How does an antibody hold on to a surface that is both charged and greasy? That was the problem posed by the antibiotic biosynthesis monooxygenase of Rouxiella aceris, where a helical stretch rich in carboxylates lay beside a hydrophobic patch and a strand bearing lysines. Burying nonpolar surface generally pays, whereas taking water from a charge is costly unless a polar partner replaces it.

The target sequence was MEVRIVAPLTVKPEFVEEVTQTLLTIVAASREELGCLQYDLHREIGSSNSFIFYERWRSEEAVAQHEDTEHFKHFVSQLEGKLEKIEIKKMKVLA

The starting antibody Fv was VH: EVQLVESGGGLVKPGGSLKLSCAASGFLLIWFDMSWVRQTPEKRLEWVATIDSNGIYKSYPDSVKGRFTISRDNAKNTLYLQMSSLRSEDTAMYYCARGPSFFRYWGQGTLVTVSS VL: DIEMTQSHKFMSTSVGDRVSITCKASQDIDTHLAWYQQKPGQSPKLLLYSVTLRHTGVPDRFTGSGSGTDFTFTISSVNAEDLAVYYCQQYHEKPYTFGGGTKVEIK

Structure prediction before any mutation:
Amino acid sequence: MEVRIVAPLTVKPEFVEEVTQTLLTIVAASREELGCLQYDLHREIGSSNSFIFYERWRSEEAVAQHEDTEHFKHFVSQLEGKLEKIEIKKMKVLA
Amino acid sequence: EVQLVESGGGLVKPGGSLKLSCAASGFLLIWFDMSWVRQTPEKRLEWVATIDSNGIYKSYPDSVKGRFTISRDNAKNTLYLQMSSLRSEDTAMYYCARGPSFFRYWGQGTLVTVSS
Amino acid sequence: DIEMTQSHKFMSTSVGDRVSITCKASQDIDTHLAWYQQKPGQSPKLLLYSVTLRHTGVPDRFTGSGSGTDFTFTISSVNAEDLAVYYCQQYHEKPYTFGGGTKVEIK
Repeated sequence: MEVRIVAPLTVKPEFVEEVTQTLLTIVAASREELGCLQYDLHREIGSSNSFIFYERWRSEEAVAQHEDTEHFKHFVSQLEGKLEKIEIKKMKVLA
Repeated sequence: EVQLVESGGGLVKPGGSLKLSCAASGFLLIWFDMSWVRQTPEKRLEWVATIDSNGIYKSYPDSVKGRFTISRDNAKNTLYLQMSSLRSEDTAMYYCARGPSFFRYWGQGTLVTVSS
Repeated sequence: DIEMTQSHKFMSTSVGDRVSITCKASQDIDTHLAWYQQKPGQSPKLLLYSVTLRHTGVPDRFTGSGSGTDFTFTISSVNAEDLAVYYCQQYHEKPYTFGGGTKVEIK
């Protein structure tokens, strides 16, 4: 059962440049996972520090495997203390 | 290293209340859905509650719905279970676990005994 | 609710032997099944999920099979440290439910 994720995040202004590099790195690594169908990073139009991940995963298990990768663990550790806000919205397709 | 440490268990009379805590270390709680699972004296495992990473969506089995409330404080990296209207059948070891539906990491548990 | 049944509460085996533990679901759960190991005095530990997938660090001797309602957990060559209770768990629908457990004893 495919799982889709929308994850908006707001970065503290003083960390935007370094966090952007961290976000781009996780995109590249995540796209190499067998369970990853799509992994896109967006910047909200009109903002310098608001970003949105859009992700498609083959299954709930694929998401759990992603969370155990070294690149995900590194990503999370690199963001500690640098975000104003993050949400992780897991979705199923209706239409 | 992922660690989950539960606390707040103890002896309580029927009808009483307890609040359990689970301190997470080695990872940031905000990234994960979290659950409580209990093990009865007969060694049966029972799912008790699940909360999403944002603290918005919560779910419970009918056996505890309306009596237990799962919550989280992501800034303190801590998960909670508020238990009220406790019954003898709530006697169990309560585990904090990472996962919404199956549980990759478990704490060591905190014992709750409900007896007269 | 989906009932999970492990028909054997105890299984006795010897080091080096193959042991298989069964788990039956009261309705079709697809592949949404996990297996846990609980050693004496410890909390449960995830071994397998999605029937066949090993959690990080789980040795190759632990395998799973089955589909629908009938599932099997196998230890291909039992080690002394495999003395534990093994639980199956469905995560197909809420409430998530566990089997009653099967204790593997080493002769």

Every structure and binding effect here was computed, and none was measured. Numbering runs sequentially along each chain, and residues labelled heavy or light belong to the antibody. Each variant was built on the best design so far, the incumbent, and compared with it.

We begin in CDR-H1 with heavy Phe32Leu, at a ring that rested against target Glu67 and Phe72. Of the two, incumbent and variant, neither was predicted to be the better binder, so the phenylalanine stayed. Leucine kept the contact with Glu67, while heavy Trp31 took over the one with Phe72, which may have compensated for the missing ring.

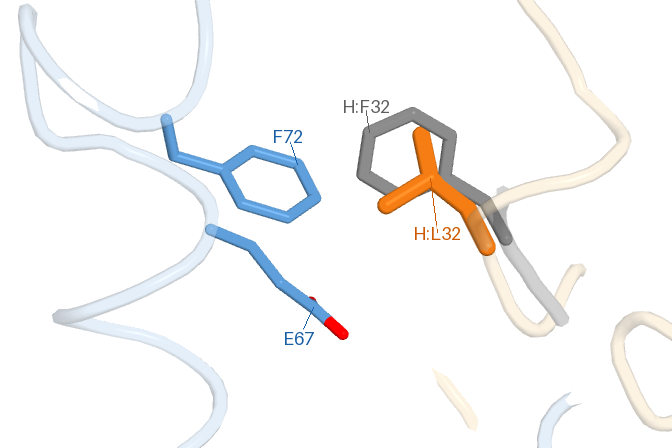
Heavy Phe32Leu is shown with the old side chain in gray, the new one in orange, and target Glu67 and Phe72 in blue. Here and below, any dashes link polar atoms that lie close in one sampled model; the text counts only contacts that most of the models share.

The next variant combined heavy Trp31Leu, Phe32Asn and Ser101Tyr with light Tyr91His. The tryptophan, also in CDR-H1, lay across target Phe75, Val76, Leu79, Leu83, Ile86 and Ile88. Heavy Ser101 in CDR-H3 and light Tyr91 in CDR-L3 hydrogen-bonded to target Glu60 and Glu61, respectively. Once these mutations were introduced, the modelled interaction weakened sharply. No reliable pose emerged. Shrinking the hydrophobic contact while disturbing polar ones could explain the loss, but no single mutation could be blamed.

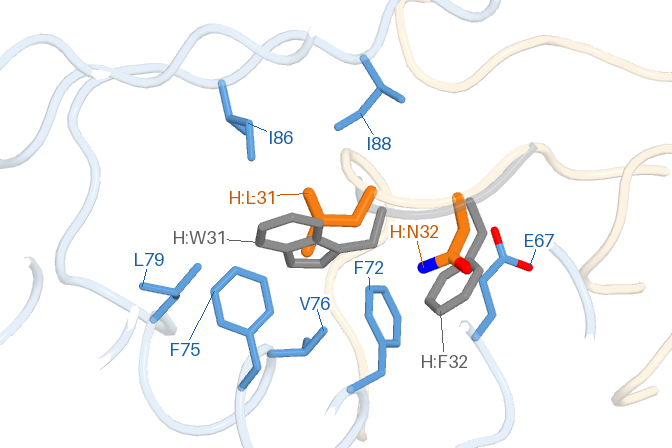
Heavy Trp31Leu and Phe32Asn appear with target Glu67, Phe72, Phe75, Val76, Leu79, Ile86 and Ile88.

Heavy Leu28Val and Trp31Ile in CDR-H1 came with heavy Pro100Lys and Arg104Thr in CDR-H3. The leucine had touched target Glu80, the proline grazed Glu60, and the arginine leaned on Ala64 and formed a salt bridge with Asp68. For this set, the model expected binding to fall steeply. The new valine met target Val76, the isoleucine reached only Phe72 and Val76, the lysine still just grazed Glu60, and the threonine found no lasting partner. New hydrogen bonds, from heavy Ser53 to the target Ile88 backbone and from light His55 to target Asp68, apparently could not make up the difference.

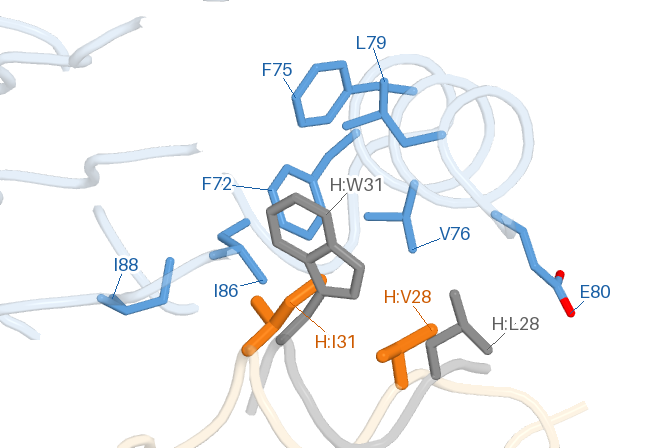
Heavy Trp31Ile and Leu28Val appear with target Phe72, Phe75, Val76, Leu79, Glu80, Ile86 and Ile88.

Then came heavy Trp31Phe, Asn54Trp, Arg98Lys and Phe102Met. The CDR-H2 asparagine had touched target Glu87 and hydrogen-bonded to the Ile88 backbone. In CDR-H3, the arginine paired with target Asp68, and the phenylalanine covered Glu61 and Ala64. The predicted outcome, against the incumbent, was a large loss. The complex could not be placed with confidence, so the cause remained open.

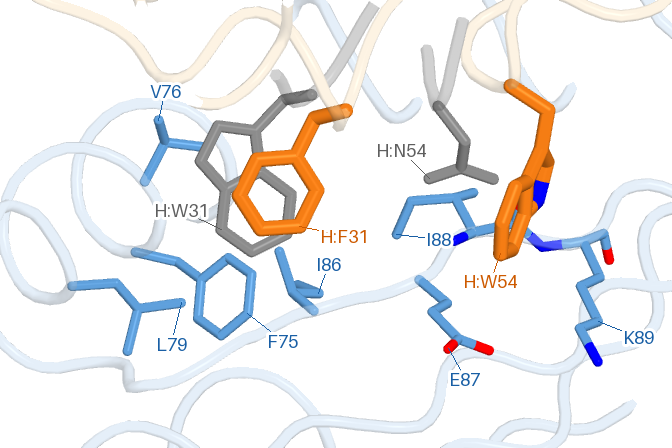
Heavy Trp31Phe and Asn54Trp appear with target Phe75, Val76, Leu79 and Ile86 through Lys89.

Another variant joined heavy Ser53Ile, Pro100Asn and Arg104His to light Tyr49Leu. The CDR-H2 serine only brushed target Ile88, as the proline did Glu60. The arginine bridged to target Asp68, and the framework tyrosine lay against Glu61 and Gln65, hydrogen-bonding to the latter. Of the two designs, the better predicted binder was the incumbent, by far. There was no trustworthy structure to show which change mattered.

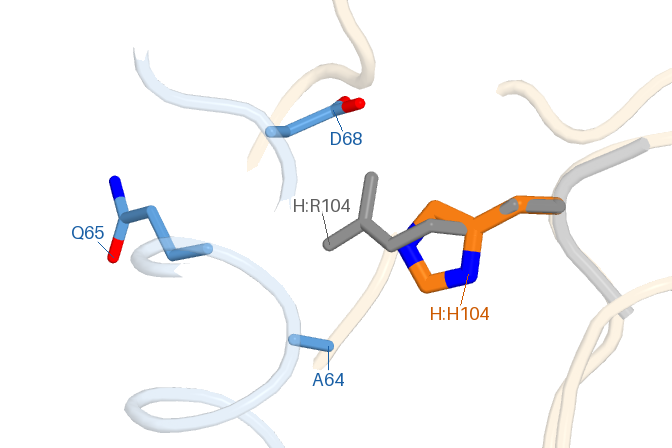
Heavy Arg104His appears with target Ala64, Gln65 and Asp68.

Heavy Asp33Leu replaced the CDR-H1 carboxylate that paired with target Lys90. With this mutation in place, the computed interaction weakened greatly, and the model settled on no clear pose. Leucine cannot form a salt bridge, so the likely cost was leaving the lysine without its countercharge.

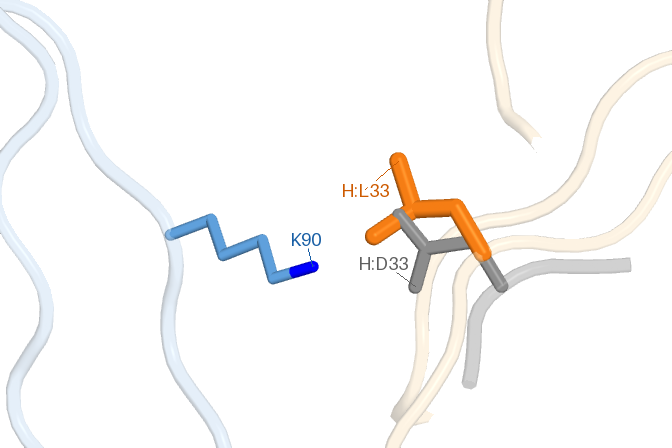
Heavy Asp33Leu appears with target Lys90.

Light His32Asn changed a CDR-L1 residue in glancing contact with target Glu61. Here the model expected binding to fall a long way, and it gave no dependable pose. So faint a contact did not explain so large an effect.

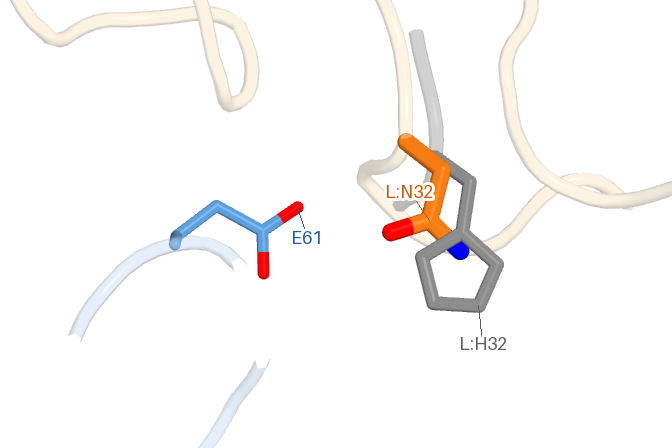
Light His32Asn appears with target Glu61.

Next were heavy Trp31Ile, Ser53Tyr and Tyr105Asn, with light Tyr49Thr. Heavy Tyr105, in CDR-H3, had hydrogen-bonded to target Asp68, while the others met the hydrophobic patch, the edge of Ile88, and Glu61 and Gln65. Relative to the incumbent, the computed result was a severe loss. The binding geometry was unresolved, though giving up several aromatic contacts at once was a plausible cause.

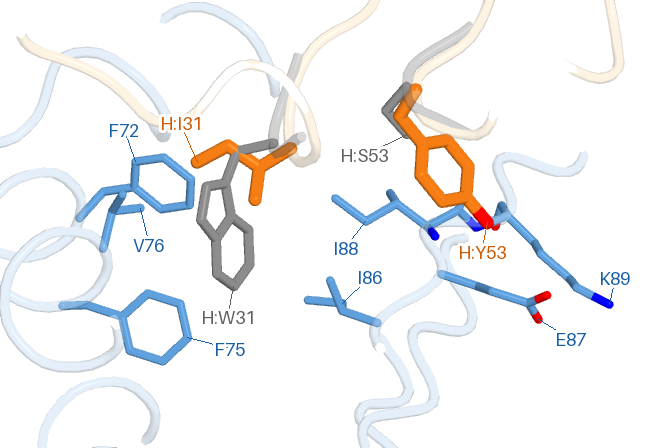
Heavy Trp31Ile and Ser53Tyr are laid onto the earlier design's pose, beside target Phe72, Phe75, Val76 and Ile86 through Lys89.

Heavy Arg104Gln put a neutral amide where arginine had contacted target Ala64 and paired with Asp68. Between incumbent and variant, the better predicted binder was the variant, which became the new incumbent. Glutamine merely skimmed target Ala64 and Glu67, so the contacts did not account for the gain. Perhaps, with heavy Arg98 and Tyr105 already serving Asp68, another bulky guanidinium had cost more than it returned.

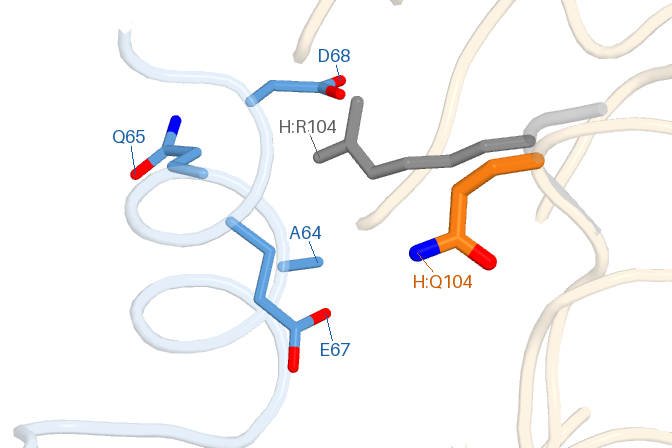
Heavy Arg104Gln appears with target Ala64, Gln65, Glu67 and Asp68.

On that background came heavy Trp31Arg, Phe32Arg, Asn54Phe and Pro100Leu. The tryptophan now covered target Phe75, Val76, Leu79 and Ile86, the phenylalanine met Glu67 and Phe72, the asparagine held Glu87 and the Ile88 backbone, and the proline had no steady partner. Once these mutations were made, the predicted interaction weakened drastically. No convincing pose was found, but charged side chains would presumably suit the nonpolar patch poorly.

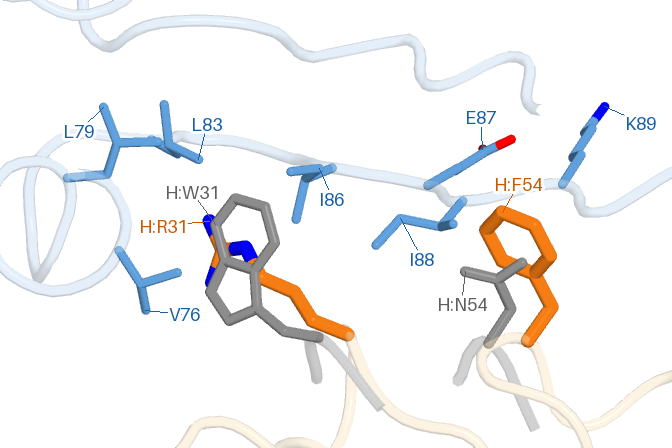
Heavy Trp31Arg and Asn54Phe appear with target Val76, Leu79, Leu83 and Ile86 through Lys89.

Heavy Ile30Trp, Asp33Glu and Ser53Gly were tried with light Tyr91Lys. The CDR-H1 isoleucine had rested on target Ile86, the aspartate paired with Lys90, the serine grazed Ile88, and the tyrosine bonded to Glu61. For this combination, binding was expected to drop far below the incumbent's. Without a reliable pose or separate tests, the effect of even the conservative change to glutamate remained unknown.

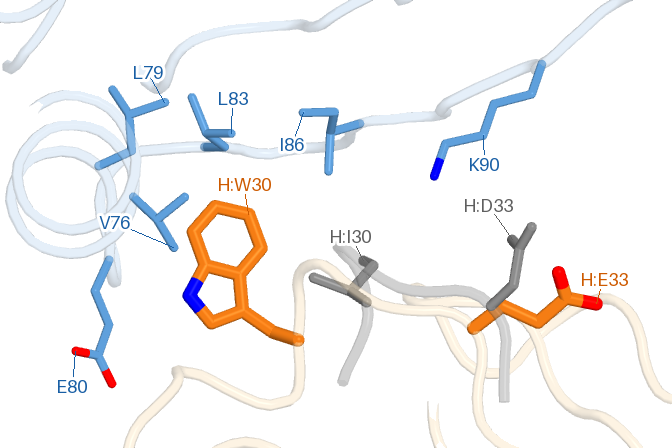
Heavy Ile30Trp and Asp33Glu appear with target Val76, Leu79, Glu80, Leu83, Ile86 and Lys90.

Heavy Ile56Asp in CDR-H2 and heavy Gln104Lys were tried with light Thr52Ser in CDR-L2 and light Tyr96Phe in CDR-L3. The glutamine had skimmed target Ala64 and Glu67, and the others made no sustained contact. The predicted outcome, against the incumbent, was a gain, and all four mutations were carried forward. Lysine lay against target Ala64, hydrogen-bonded to its backbone and formed a salt bridge with Asp68, which heavy Arg98 and Tyr105 released. Heavy Trp31 regained target Ile88, while the new aspartate sat near the like charge of target Glu87. A cation slimmer than arginine may have fitted this helix better, but the lysine was never tested alone.

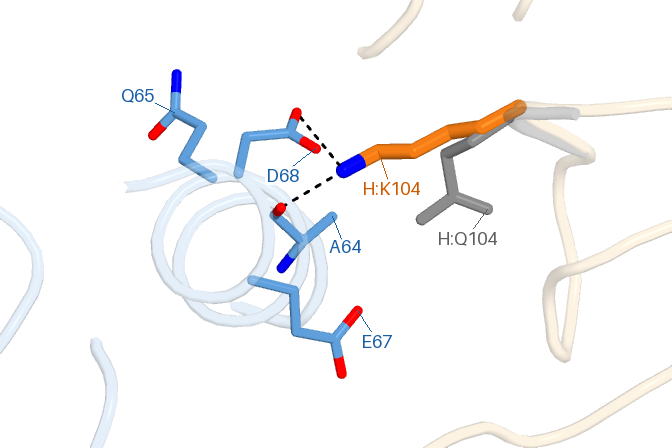
Heavy Gln104Lys appears with target Ala64, Gln65, Glu67 and Asp68.

The new incumbent received heavy Trp31Ala, Ser53Leu and Phe102Ala, plus light Tyr91Leu. The tryptophan had spanned the hydrophobic patch, the serine brushed target Ile88, and the other two rings both lay against target Glu60 and Glu61. Of the pair, the incumbent was much the better binder in the prediction. The variant had no well-defined pose, plausibly because so much aromatic surface had been removed.

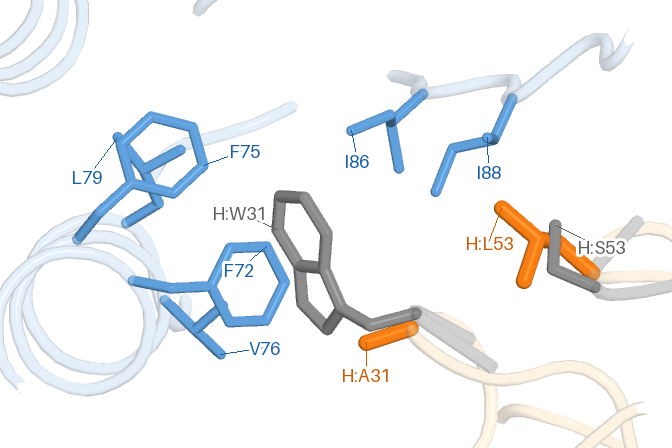
Heavy Trp31Ala and Ser53Leu are laid onto the earlier design's pose, beside target Phe72, Phe75, Val76, Leu79, Ile86 and Ile88.

Heavy Trp31Met changed only the residue covering target Phe75, Val76, Leu79, Ile86 and Ile88. Once methionine was introduced, the modelled interaction weakened sharply. It kept Phe75, Val76 and Ile86 but missed Leu79 and Ile88, and a new hydrogen bond from light His55 to target Asp68 did not rescue it. The patch seemed to need the breadth of a ring as well as hydrophobicity.

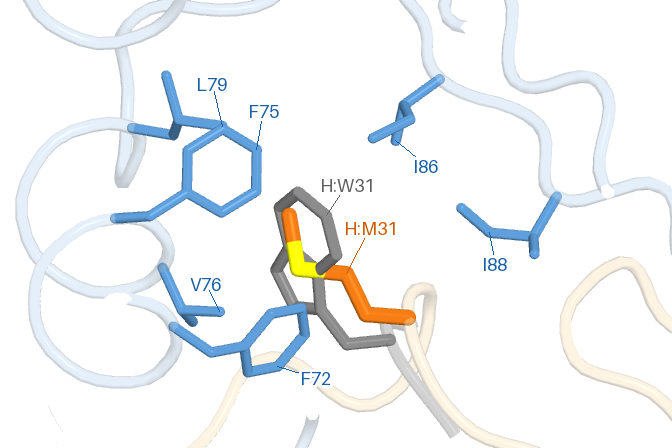
Heavy Trp31Met appears with target Phe72, Phe75, Val76, Leu79, Ile86 and Ile88.

Heavy Leu28Ser, Trp31Phe and Phe32Leu were combined with light His32Lys. The leucine had touched target Glu80, the aromatic pair covered the patch and Glu67, and the histidine grazed Glu61. The model expected binding to fall, plainly though not drastically, and the incumbent stayed. The new phenylalanine kept the tryptophan's partners and added target Phe72, heavy Leu32 held Glu67 and Phe72, and light Lys32 bridged to Glu60 and Glu61. Heavy Arg98 also engaged target Asp68 and the Glu67 backbone. However, heavy Ser28 only brushed target Val76, heavy Ile30 lost Ile86, and heavy Phe102 lost Glu60. Poorer packing may have outweighed the added salt bridges.

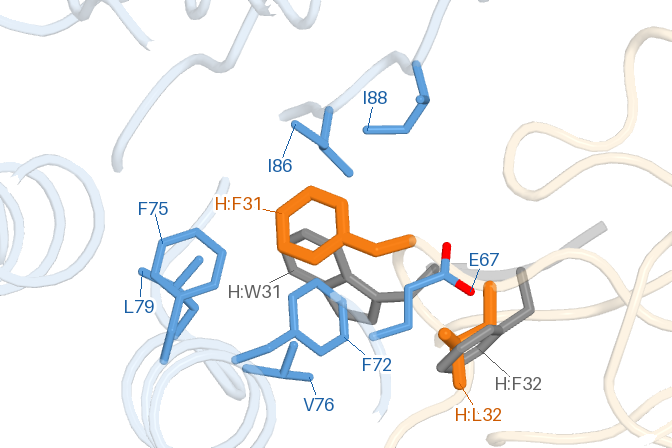
Heavy Trp31Phe and Phe32Leu appear with target Glu67, Phe72, Phe75, Val76, Leu79, Ile86 and Ile88.

The best design overall thus differed from the start by heavy Ile56Asp and Arg104Lys, the latter by way of glutamine, and by light Thr52Ser and Tyr96Phe. It was predicted to bind far better than the starting antibody, with a confidently modelled interface.

Its sequence was VH: EVQLVESGGGLVKPGGSLKLSCAASGFLLIWFDMSWVRQTPEKRLEWVATIDSNGDYKSYPDSVKGRFTISRDNAKNTLYLQMSSLRSEDTAMYYCARGPSFFKYWGQGTLVTVSS VL: DIEMTQSHKFMSTSVGDRVSITCKASQDIDTHLAWYQQKPGQSPKLLLYSVSLRHTGVPDRFTGSGSGTDFTFTISSVNAEDLAVYYCQQYHEKPFTFGGGTKVEIK

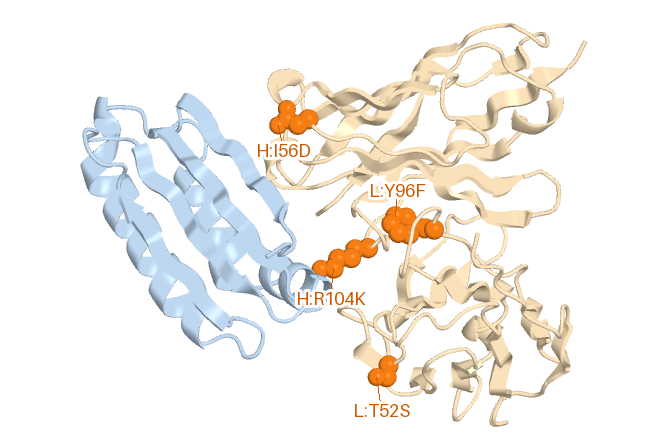
The whole final complex is shown with the target in pale blue, the binder in pale orange, and side chains that differ from the start as orange spheres.

What, then, did this target want? The predictions favored a broad aromatic at heavy 31, with tryptophan best, over the hydrophobic patch, and aspartate at heavy 33 opposite target Lys90. They also preferred histidine to asparagine at light 32, for unclear reasons. At heavy 104, glutamine beat arginine, and the best design used lysine to reach target Ala64 and Asp68. Heavy 32 accepted either phenylalanine or leucine.

Less certainly, since they changed only in groups, the predictions favored keeping heavy Leu28 and Ile30 beside the patch, heavy Asn54 on the strand backbone, and heavy Ser101 and Phe102 with light Tyr49 and Tyr91 along the acidic helix. They argued against shrinking or charging heavy 31, removing the carboxylate at heavy 33, and counting on extra salt bridges to repay lost packing.